User: The target is Nitrogen regulatory protein P-II, and the binder is a 93-residue minibinder.
Target sequence: MGNQMKIVMAIIKPFKLDEVREALTGVGIQGLTVTEVKGYGRQKGHTEIYRGTEYAVSFLPKLKIEIAVPSDVVDKAVEAIASAAKTGQIGDGKIFVYSIEQAVRIRTGETNTEAL
Starting binder sequence: SEEYEVEIDLDRLLLDLIEHLDPNDSPATKRRNHRLIFEYARRIRRLVEEFEKRDLSRATARELVEQVIAILFRLSKKVPFDRVDIVLRLRGQ

Predicted structure:
């Protein structure tokens, strides 16, 4: 493996955020980024026949969570997120793991694992 | 003139949100979730009423939709729903 750092990215149901944060804190991970993301679906039913426009937007709220961790922490992070975010229902989300080629802490200039 | 009526089907929105609730939730959880859903629906209604006082354009209707989505996103952090459809109709006078 040679790469020492990973991004763990999770798409989760929004109401699971606090439970996921608590689980990550429990395994020693405190820094995370949260992004509000939306799924799109379009309902059929758009018509111009009546000189009005029906516009329908399907709103599927999700949160994207990203953490940067040393590679030897990844399995603990994935298990913590998966266990905390699971409801057993459709839409529980997914977790992806990406390699990090370089990290830099903006405040100090620390690099790579020292920047985590 | 150039005024539009903007209609959001709040009854459909409420039904969709309630239908996603777990029927096995405790009575206290059900009361909490229903209270939150109705509170946020009232916020959306007030928002629509505020926009109806303005001359509506396509840009104003887009602004309304964005604010409704923001309200629903805040609700989604408190109440477990996966999906809701927002139906808007723009009608001339």
């Amino acid at each position: 493996m040679g790469n020492q750092m990973k991004i763990v990215m999770a798409i989760i149901k929004p109401f699971k955020l606090d439970e996921v944060r608590e689980a990550l804190t429990g395994v020693g991970i405190q820094g995370l980024t949260v992004t509000e993301v939306k799924g799109y679906g379009r309902q059929k039913g758009h018509t111009e026949i009546y000189r009005g426009t029906e516009y329908a937007v399907s709103f599927l709220p999700k949160l994207k969570i990203e953490i940067a961790v040393p590679s030897d922490v990844v399995d603990k992070a994935v298990e913590a997120i998966a266990s905390a975010a699971k409801t057993g229902q459709i839409g529980d989300g997914k977790i992806f793991v990406y390699s990090i080629e370089q990290a830099v802490r903006i405040r100090t200039g620390e690099t790579n694992t020292e920047a985590l | 003139s150039e005024e539009y009526e903007v209609e959001i089907d709040l009854d459909r929105l409420l039904l969709d949100l309630i239908e996603h609730l777990d029927p096995n939730d405790s009575p206290a959880t059900k009361r909490r979730n229903h209270r939150l859903i109705f509170e946020y629906a009232r916020r959306i209604r007030r928002l629509v009423e505020e926009f109806e006082k303005r001359d509506l354009s396509r840009a104003t209707a887009r602004e309304l939709v964005e604010q409704v989505i923001a309200i629903l996103f805040r609700l989604s952090k408190k109440v477990p729903f996966d999906r809701v459809d927002i139906v808007l109709r723009l009608r001339g006078q």
Every structure and every verdict here is computed, a model's view of the interface and not a lab result. Take F73Q first, in the binder's third helix. Assess whether this mutant is likely to gain or lose affinity for the target.

Reply: In the starting design, the binder's Phe73 packs against five target residues: Glu36, Val37, Phe59, Pro61 and Leu63. The prediction is neither gain nor loss; affinity probably holds, and the starting design stays the running best. Gln73 keeps only the contacts with Glu36 and Phe59. Small gains nearby, such as the binder's Lys77 now lying against Glu36, may offset the lost greasy contact.

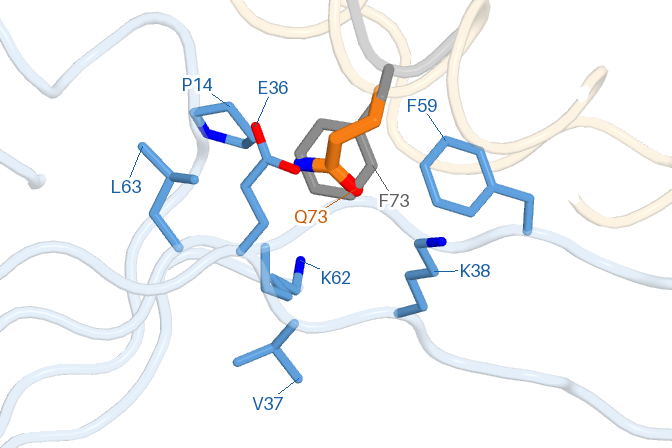
Close-up of F73Q, with the old side chain in gray, the new one in orange and target residues including Glu36, Val37, Phe59 and Leu63 in blue. Throughout, dashed lines are the polar contacts of just the one model drawn; the text follows the consensus of the predictions, so the two can differ.

User: Back on the starting design, how's binding affected by L88I, in the binder's second strand?

Reply: Leu88 pairs with the target through its backbone, in a hydrogen bond with the backbone of Tyr55. Predicted binding isn't really affected, so the starting design remains the running best. Ile88 makes the same backbone bond. That fits a swap between two greasy side chains of equal size, at a position whose listed contact doesn't depend on the side chain.

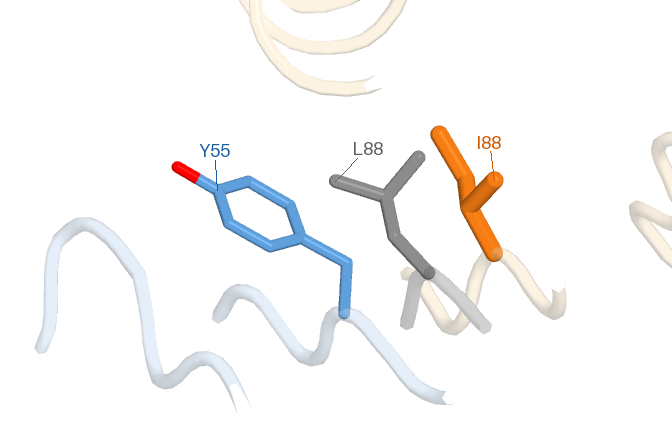
Close-up of L88I beside the target's Tyr55.

User: One residue earlier in that strand is Val87. Is it true that V87A would leave binding to the target unaffected?

Reply: Val87 rests its side chain on the target's Glu54. No: binding is predicted to drop, and by a large margin, so this mutation is dropped. The model no longer settles on a reliable placement for the binder, which leaves no new contacts to read. Alanine has less side chain to lay against Glu54, though losing one modest contact doesn't obviously explain so large a fall.

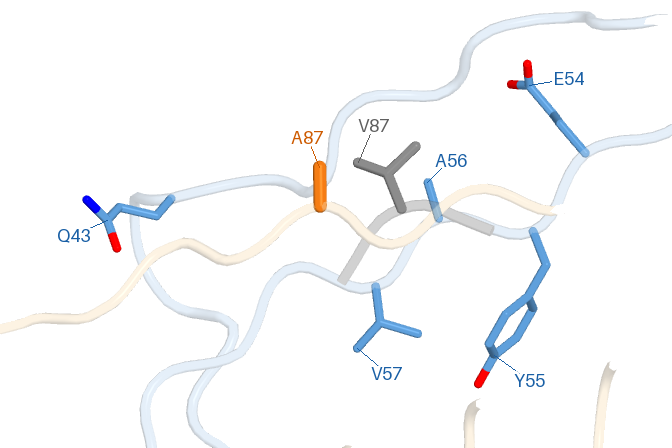
Close-up of V87A with the target's Glu54, Tyr55, Ala56 and neighbouring residues.

User: Return to Phe73, still in the starting design. What verdict would you give F73Y for binding the target?

Reply: The old ring is the one that touches Glu36, Val37, Phe59, Pro61 and Leu63. The verdict is neutral; predicted binding is flat, and the running best doesn't change. Tyr73 still packs on Glu36, Phe59, Pro61 and Leu63, and its side chain adds hydrogen bonds to the backbone of Val37 and Lys62. Tyrosine probably gets by here because it keeps the aromatic ring, but the extra polar bonds bring no predicted gain.

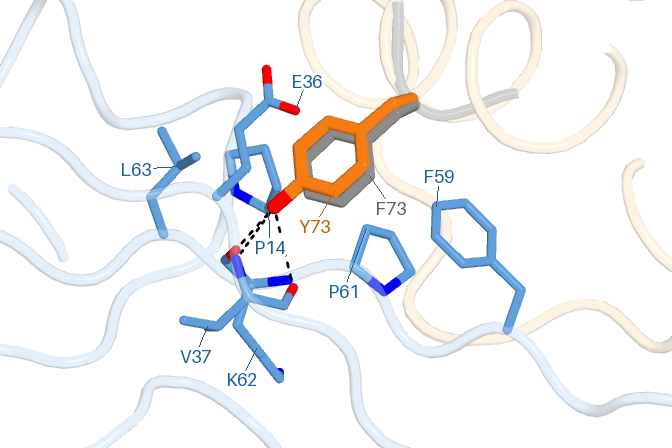
Close-up of F73Y with the target's Glu36, Val37, Phe59, Pro61, Lys62 and Leu63.

User: Now two mutations together: S76I in the third helix and D82I in the loop after it. Is the pair an upgrade over the running best for binding?

Reply: Ser76 sits against the target's Pro14 and Pro61, while Asp82 forms a salt bridge with the target's Lys13. No, it's a downgrade, and a steep one by prediction; both mutations are discarded. The binding pose becomes too uncertain to show what either isoleucine does. Isoleucine has no charge with which to answer Lys13, which may contribute, but the pair doesn't reveal which mutation matters more.

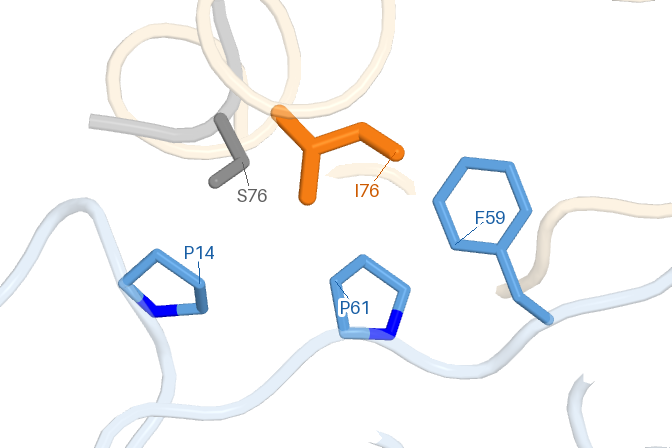
Close-up of S76I near the target's Pro14, Phe59 and Pro61.

User: Answer with up, down, or flat: how does the R89E mutant affect binding, starting again from the same design?

Reply: Arg89, on the second strand, lies along the target's Glu54 and forms a salt bridge with it. Flat, according to the prediction, so the running best stands. Glu89 puts a negative charge near another negative charge, which should be unfavourable in itself. New contacts from the binder's Asp85 to Ala56 and Leu88 to Tyr55 may compensate. Either way, the Arg89 salt bridge seems to carry little of the predicted binding.

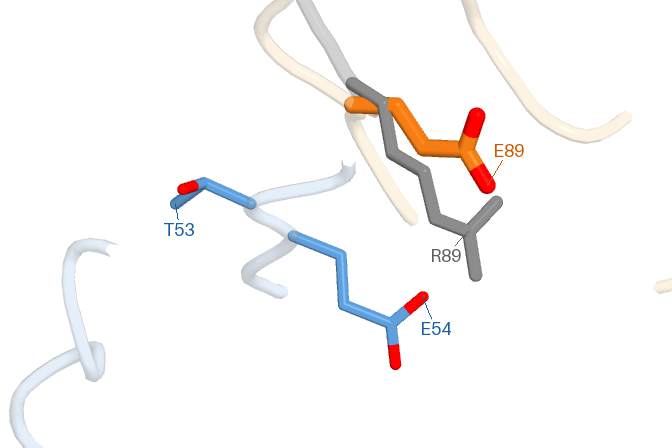
Close-up of R89E with the target's Thr53 and Glu54.

User: Next is R83A, in the loop leading into the second strand. Assess whether this mutant is likely to gain or lose affinity for the target.

Reply: Arg83 does two jobs: it hydrogen-bonds to the target's Ser58 and packs along Leu60. The mutant is likely to lose affinity, with a large predicted drop, and the starting design is kept. No dependable pose remains to compare. Alanine is too short to replace the reach of arginine, a plausible reason for the loss since this is the only mutation.

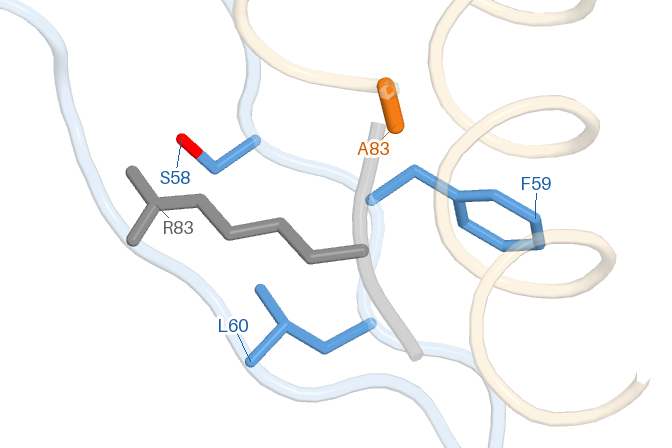
Close-up of R83A, laid onto the earlier design's pose, with the target's Ser58, Phe59 and Leu60.

User: How's binding affected by I86E, in the middle of the binder's second strand?

Reply: Ile86 shares a backbone-to-backbone hydrogen bond with the target's Val57. The effect is negative, and predicted to be large, so Ile86 stays. The model can't place this mutant with confidence. Glutamate could in principle make the same backbone bond, so the listed contact doesn't account for the fall; a charge replacing a greasy side chain is the likelier culprit.

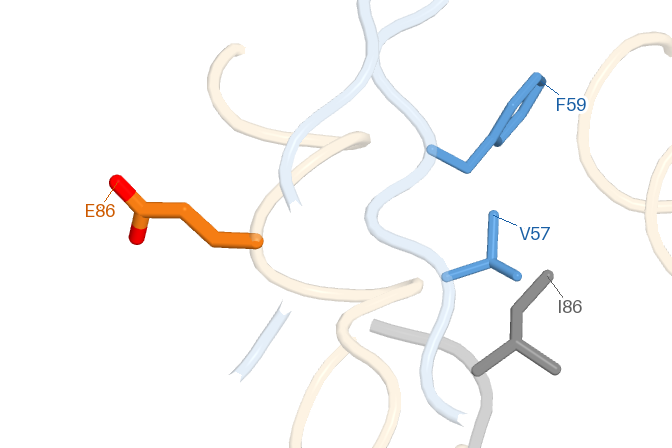
Close-up of I86E, laid onto the earlier design's pose, with the target's Val57 and Phe59.

User: Try F73R together with I86V, again on the starting design. Is it true that this pair would leave binding to the target unaffected?

Reply: Phe73 is the helix residue touching Glu36, Val37, Phe59, Pro61 and Leu63; Ile86 contributes its backbone bond to Val57. No, binding would drop, by a clear but not extreme amount in the prediction. Neither mutation is kept. Arg73 gains a salt bridge with Glu36 and a hydrogen bond to the backbone of Val37, yet loses the packing on Pro61 and Leu63. Val86 keeps its backbone bond. The new polar contacts may not repay the lost greasy ones, but the two mutations aren't separated.

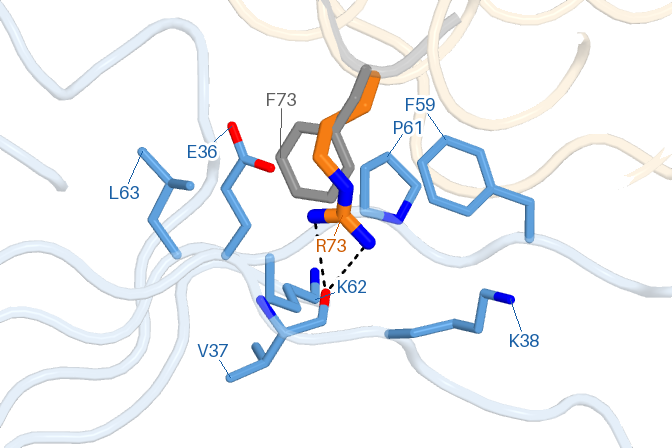
Close-up of F73R with the target's Glu36, Val37, Phe59, Pro61 and Leu63.

User: What verdict would you give F81W plus L88R for binding the target?

Reply: Phe81, in the loop, packs on the target's Phe59 and Pro61. Leu88 holds its backbone bond to Tyr55. Unfavourable; predicted binding goes down sharply, and the starting design remains the running best. No trustworthy contacts survive for either new residue. L88I was tolerated alone, so a large, charged arginine may be the harder change at 88, but the tryptophan could equally be at fault.

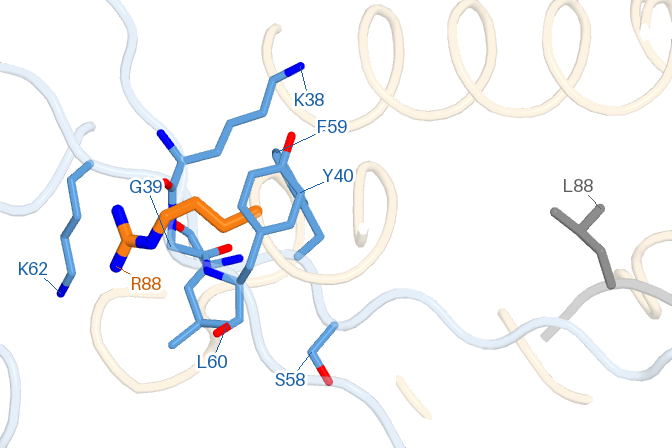
Close-up of L88R, laid onto the earlier design's pose, with target residues including Lys38, Tyr40, Phe59 and Lys62.

User: Is F73V combined with D82M an upgrade over the running best for binding?

Reply: Phe73 has its broad packing around Glu36, Val37, Phe59, Pro61 and Leu63, and Asp82 has its salt bridge with Lys13. No, it's a downgrade, with a large predicted loss, and both mutations are set aside. The model gives no steady pose. Valine is smaller than phenylalanine and methionine carries no charge for Lys13, so either change could hurt; the pair leaves their shares unknown.

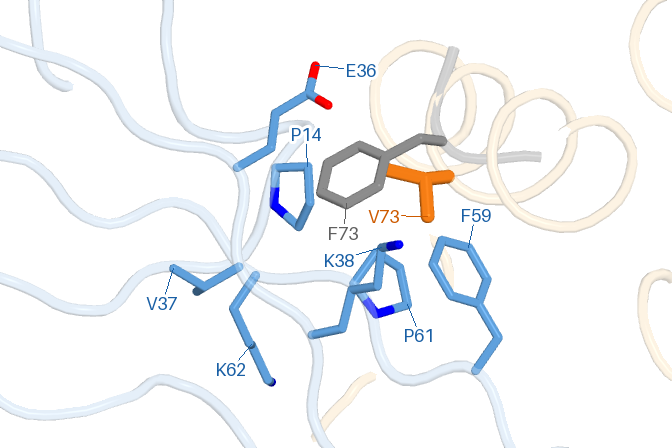
Close-up of F73V, laid onto the earlier design's pose, with target residues including Pro14, Glu36, Phe59 and Pro61.

User: Answer with up, down, or flat: how does the mutant carrying P80D and L90K affect binding?

Reply: Pro80, in the loop, packs on the target's Phe15. Leu90, near the binder's end, makes a backbone bond to Thr53. Up, by a clear step in the prediction, and this mutant becomes the running best with both mutations carried forward. Asp80 still touches Phe15 and adds a salt bridge with Lys13. The binder's Asp82 now pairs with Lys62 instead of Lys13, and Lys90 keeps the backbone bond. The likely benefit is an acid facing each of two target lysines, though the share owed to L90K can't be told.

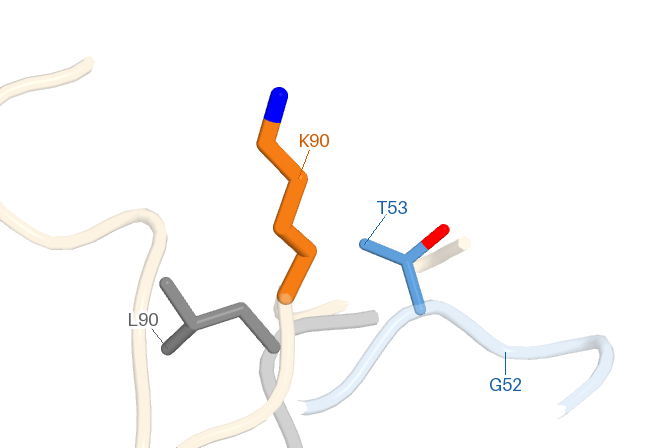
Close-up of L90K with the target's Gly52 and Thr53.

User: On that new running best, assess whether D80E with V84Y is likely to gain or lose affinity for the target.

Reply: Asp80 has the Lys13 salt bridge and the contact with Phe15. Val84, at the start of the second strand, both packs on Phe59 and bonds to it backbone to backbone. The pair is likely to lose affinity, heavily by prediction, so Asp80 and Val84 stay. The pose is no longer reliable. Glutamate keeps the charge, so the much bulkier tyrosine at 84 is a reasonable suspect, but not an isolated one.

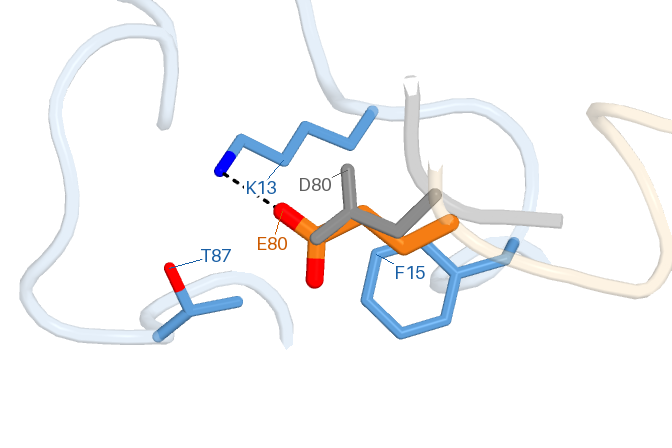
Close-up of D80E with the target's Lys13, Phe15 and Thr87.

User: How's binding affected by V79L together with V84A?

Reply: Val79, in the loop, makes only slight contact with the target's Phe15, whereas Val84 packs on Phe59 and pairs with its backbone. Negatively, and the predicted drop is large; the running best is unchanged. Again no firm pose emerges. Alanine offers Phe59 less greasy surface than valine, which may matter, although V79L came along and can't be cleared.

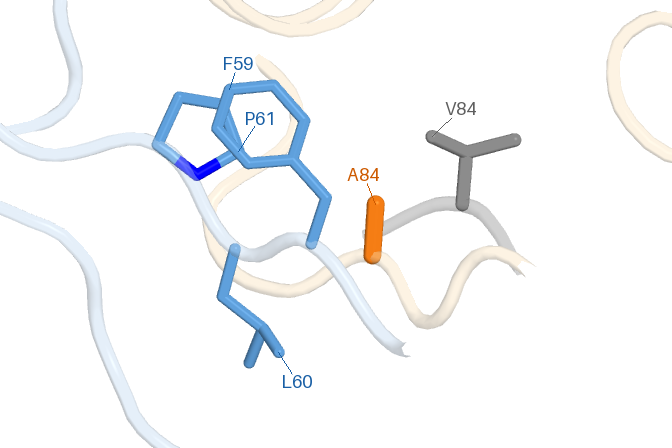
Close-up of V84A, laid onto the earlier design's pose, with the target's Phe59, Leu60 and Pro61.

User: Phe73 is now in a changed setting. Is it true that F73Q would leave binding to the target unaffected here?

Reply: In this running best, Phe73 packs on Pro14, Glu36, Phe59, Pro61 and Leu63. Yes, it's essentially unaffected in the prediction, and Phe73 is retained. Gln73 again touches only Glu36 and Phe59. Elsewhere, the binder's Val65 comes against Val57 and Phe81 against Phe59, which may make up for the lost packing.

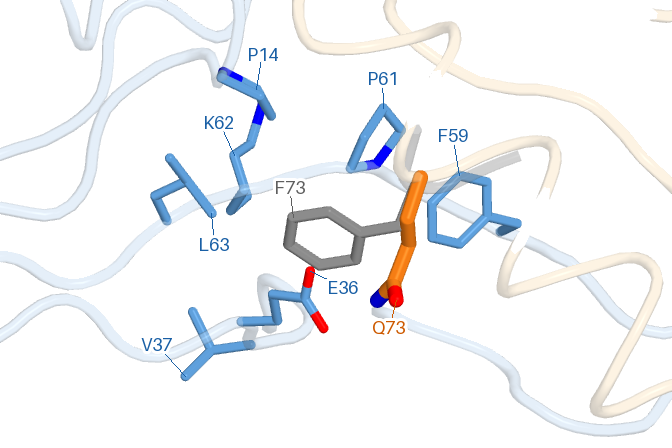
Close-up of F73Q in the later design, with target residues including Pro14, Glu36, Phe59 and Leu63.

User: What verdict would you give K77Y, one helical turn further along, for binding the target?

Reply: Lys77 forms a salt bridge with the target's Glu36. Favourable; predicted binding goes up clearly, and the mutant becomes the running best. Tyr77 packs on Pro14, Glu36 and Leu63 and hydrogen-bonds to Glu36. The likely reason is that an aromatic ring covers the greasy neighbours while its hydroxyl keeps a polar link to the acid.

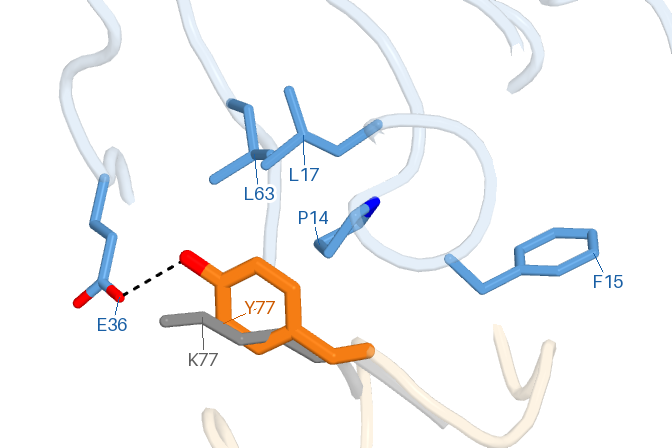
Close-up of K77Y with the target's Pro14, Phe15, Leu17, Glu36 and Leu63.

User: With Tyr77 in place, is I69E an upgrade over the running best for binding?

Reply: Ile69, in the third helix, packs on the target's Lys38 and Phe59. Yes, it's an upgrade, again a clear one by prediction, so Glu69 is carried forward. It forms a salt bridge with Lys38 and still packs on Phe59. Opposite charge is the natural explanation: glutamate can answer the lysine, which isoleucine can't.

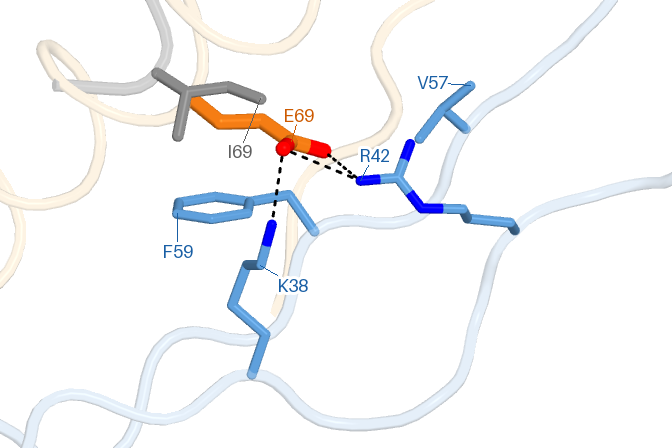
Close-up of I69E with the target's Lys38, Arg42, Val57 and Phe59.

User: Answer with up, down, or flat: how does the mutant with I18V and V65I affect binding?

Reply: Ile18, in the first helix, has no steady contact with the target. Val65, in the third, packs on Val57. Flat, in the prediction, and the running best holds. Val18 still makes no steady contact, and Ile65 has only a marginal one with Val57. These are small changes among greasy side chains, at or beyond the interface's edge, so little effect is unsurprising.

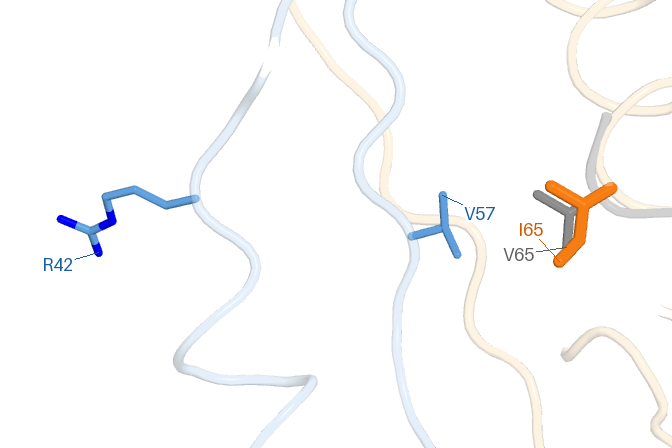
Close-up of V65I with the target's Arg42 and Val57.

User: Assess whether F73M is likely to gain or lose affinity for the target, on the design with Glu69 and Tyr77.

Reply: Phe73 here touches Pro14, Glu36, Phe59, Pro61 and Leu63. Likely neither; predicted affinity probably holds, and Phe73 stays. Met73 keeps Glu36, Phe59 and Pro61 but gives up Pro14 and Leu63. Methionine is also greasy and fairly long, which may be enough at this position.

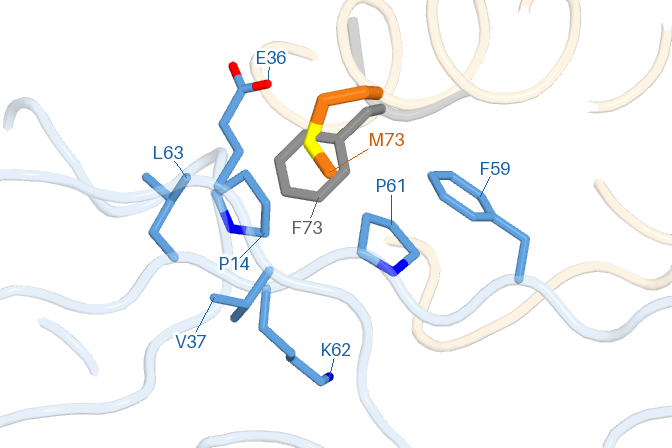
Close-up of F73M with target residues including Pro14, Glu36, Phe59, Pro61 and Leu63.

User: Which design is the best overall, and what does it carry?

Reply: It's the mutant that added I69E, which also carries P80D, L90K and K77Y. Its predicted binding is far better than the starting design's.
Final binder sequence: SEEYEVEIDLDRLLLDLIEHLDPNDSPATKRRNHRLIFEYARRIRRLVEEFEKRDLSRATARELVEQVEAILFRLSYKVDFDRVDIVLRKRGQ

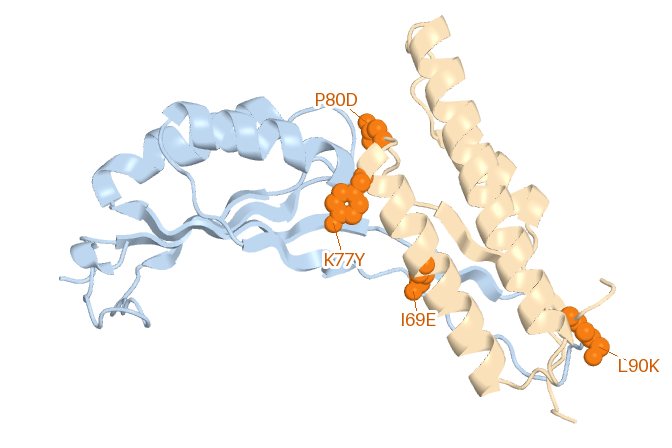
The whole final complex, with the target in pale blue, the binder in pale orange and the side chains that differ from the start as orange spheres.

User: So what does this target want from a binder?

Reply: The predictions favor a strand that pairs with the target's edge from Thr53 to Phe59, backed by a helix and a charged loop.

On the strand, keep Val87 and Ile86: alanine at 87 and glutamate at 86 each cost a great deal alone. At 88, isoleucine serves as well as leucine, while arginine appeared only in a failing pair. Val84 suits Phe59, and both pairs that changed it fell sharply, though neither isolates it. Position 89 is forgiving, even of a reversed charge.

Arg83 deserves protection, since it reaches both Ser58 and Leu60 and alanine can't stand in for it.

On the helix, the clearest gains come from matching side chains to neighbours: glutamate at 69 for Lys38, and tyrosine at 77 for Glu36 and the greasy residues around it. Position 73 accepts phenylalanine, tyrosine, glutamine or methionine about equally; arginine and valine there came only in losing pairs.

In the loop, acids at 80 and 82 suit Lys13 and Lys62. Asp80 arrived with Lys90, so its credit is shared, and Lys90 itself sits near the like-charged Arg51. Replacing Asp82 with a greasy residue went badly twice, each time alongside another mutation.

What to avoid, on these predictions, is trimming Arg83 or Val87, placing a charge at 86, or leaving the target's lysines without an acid to meet them.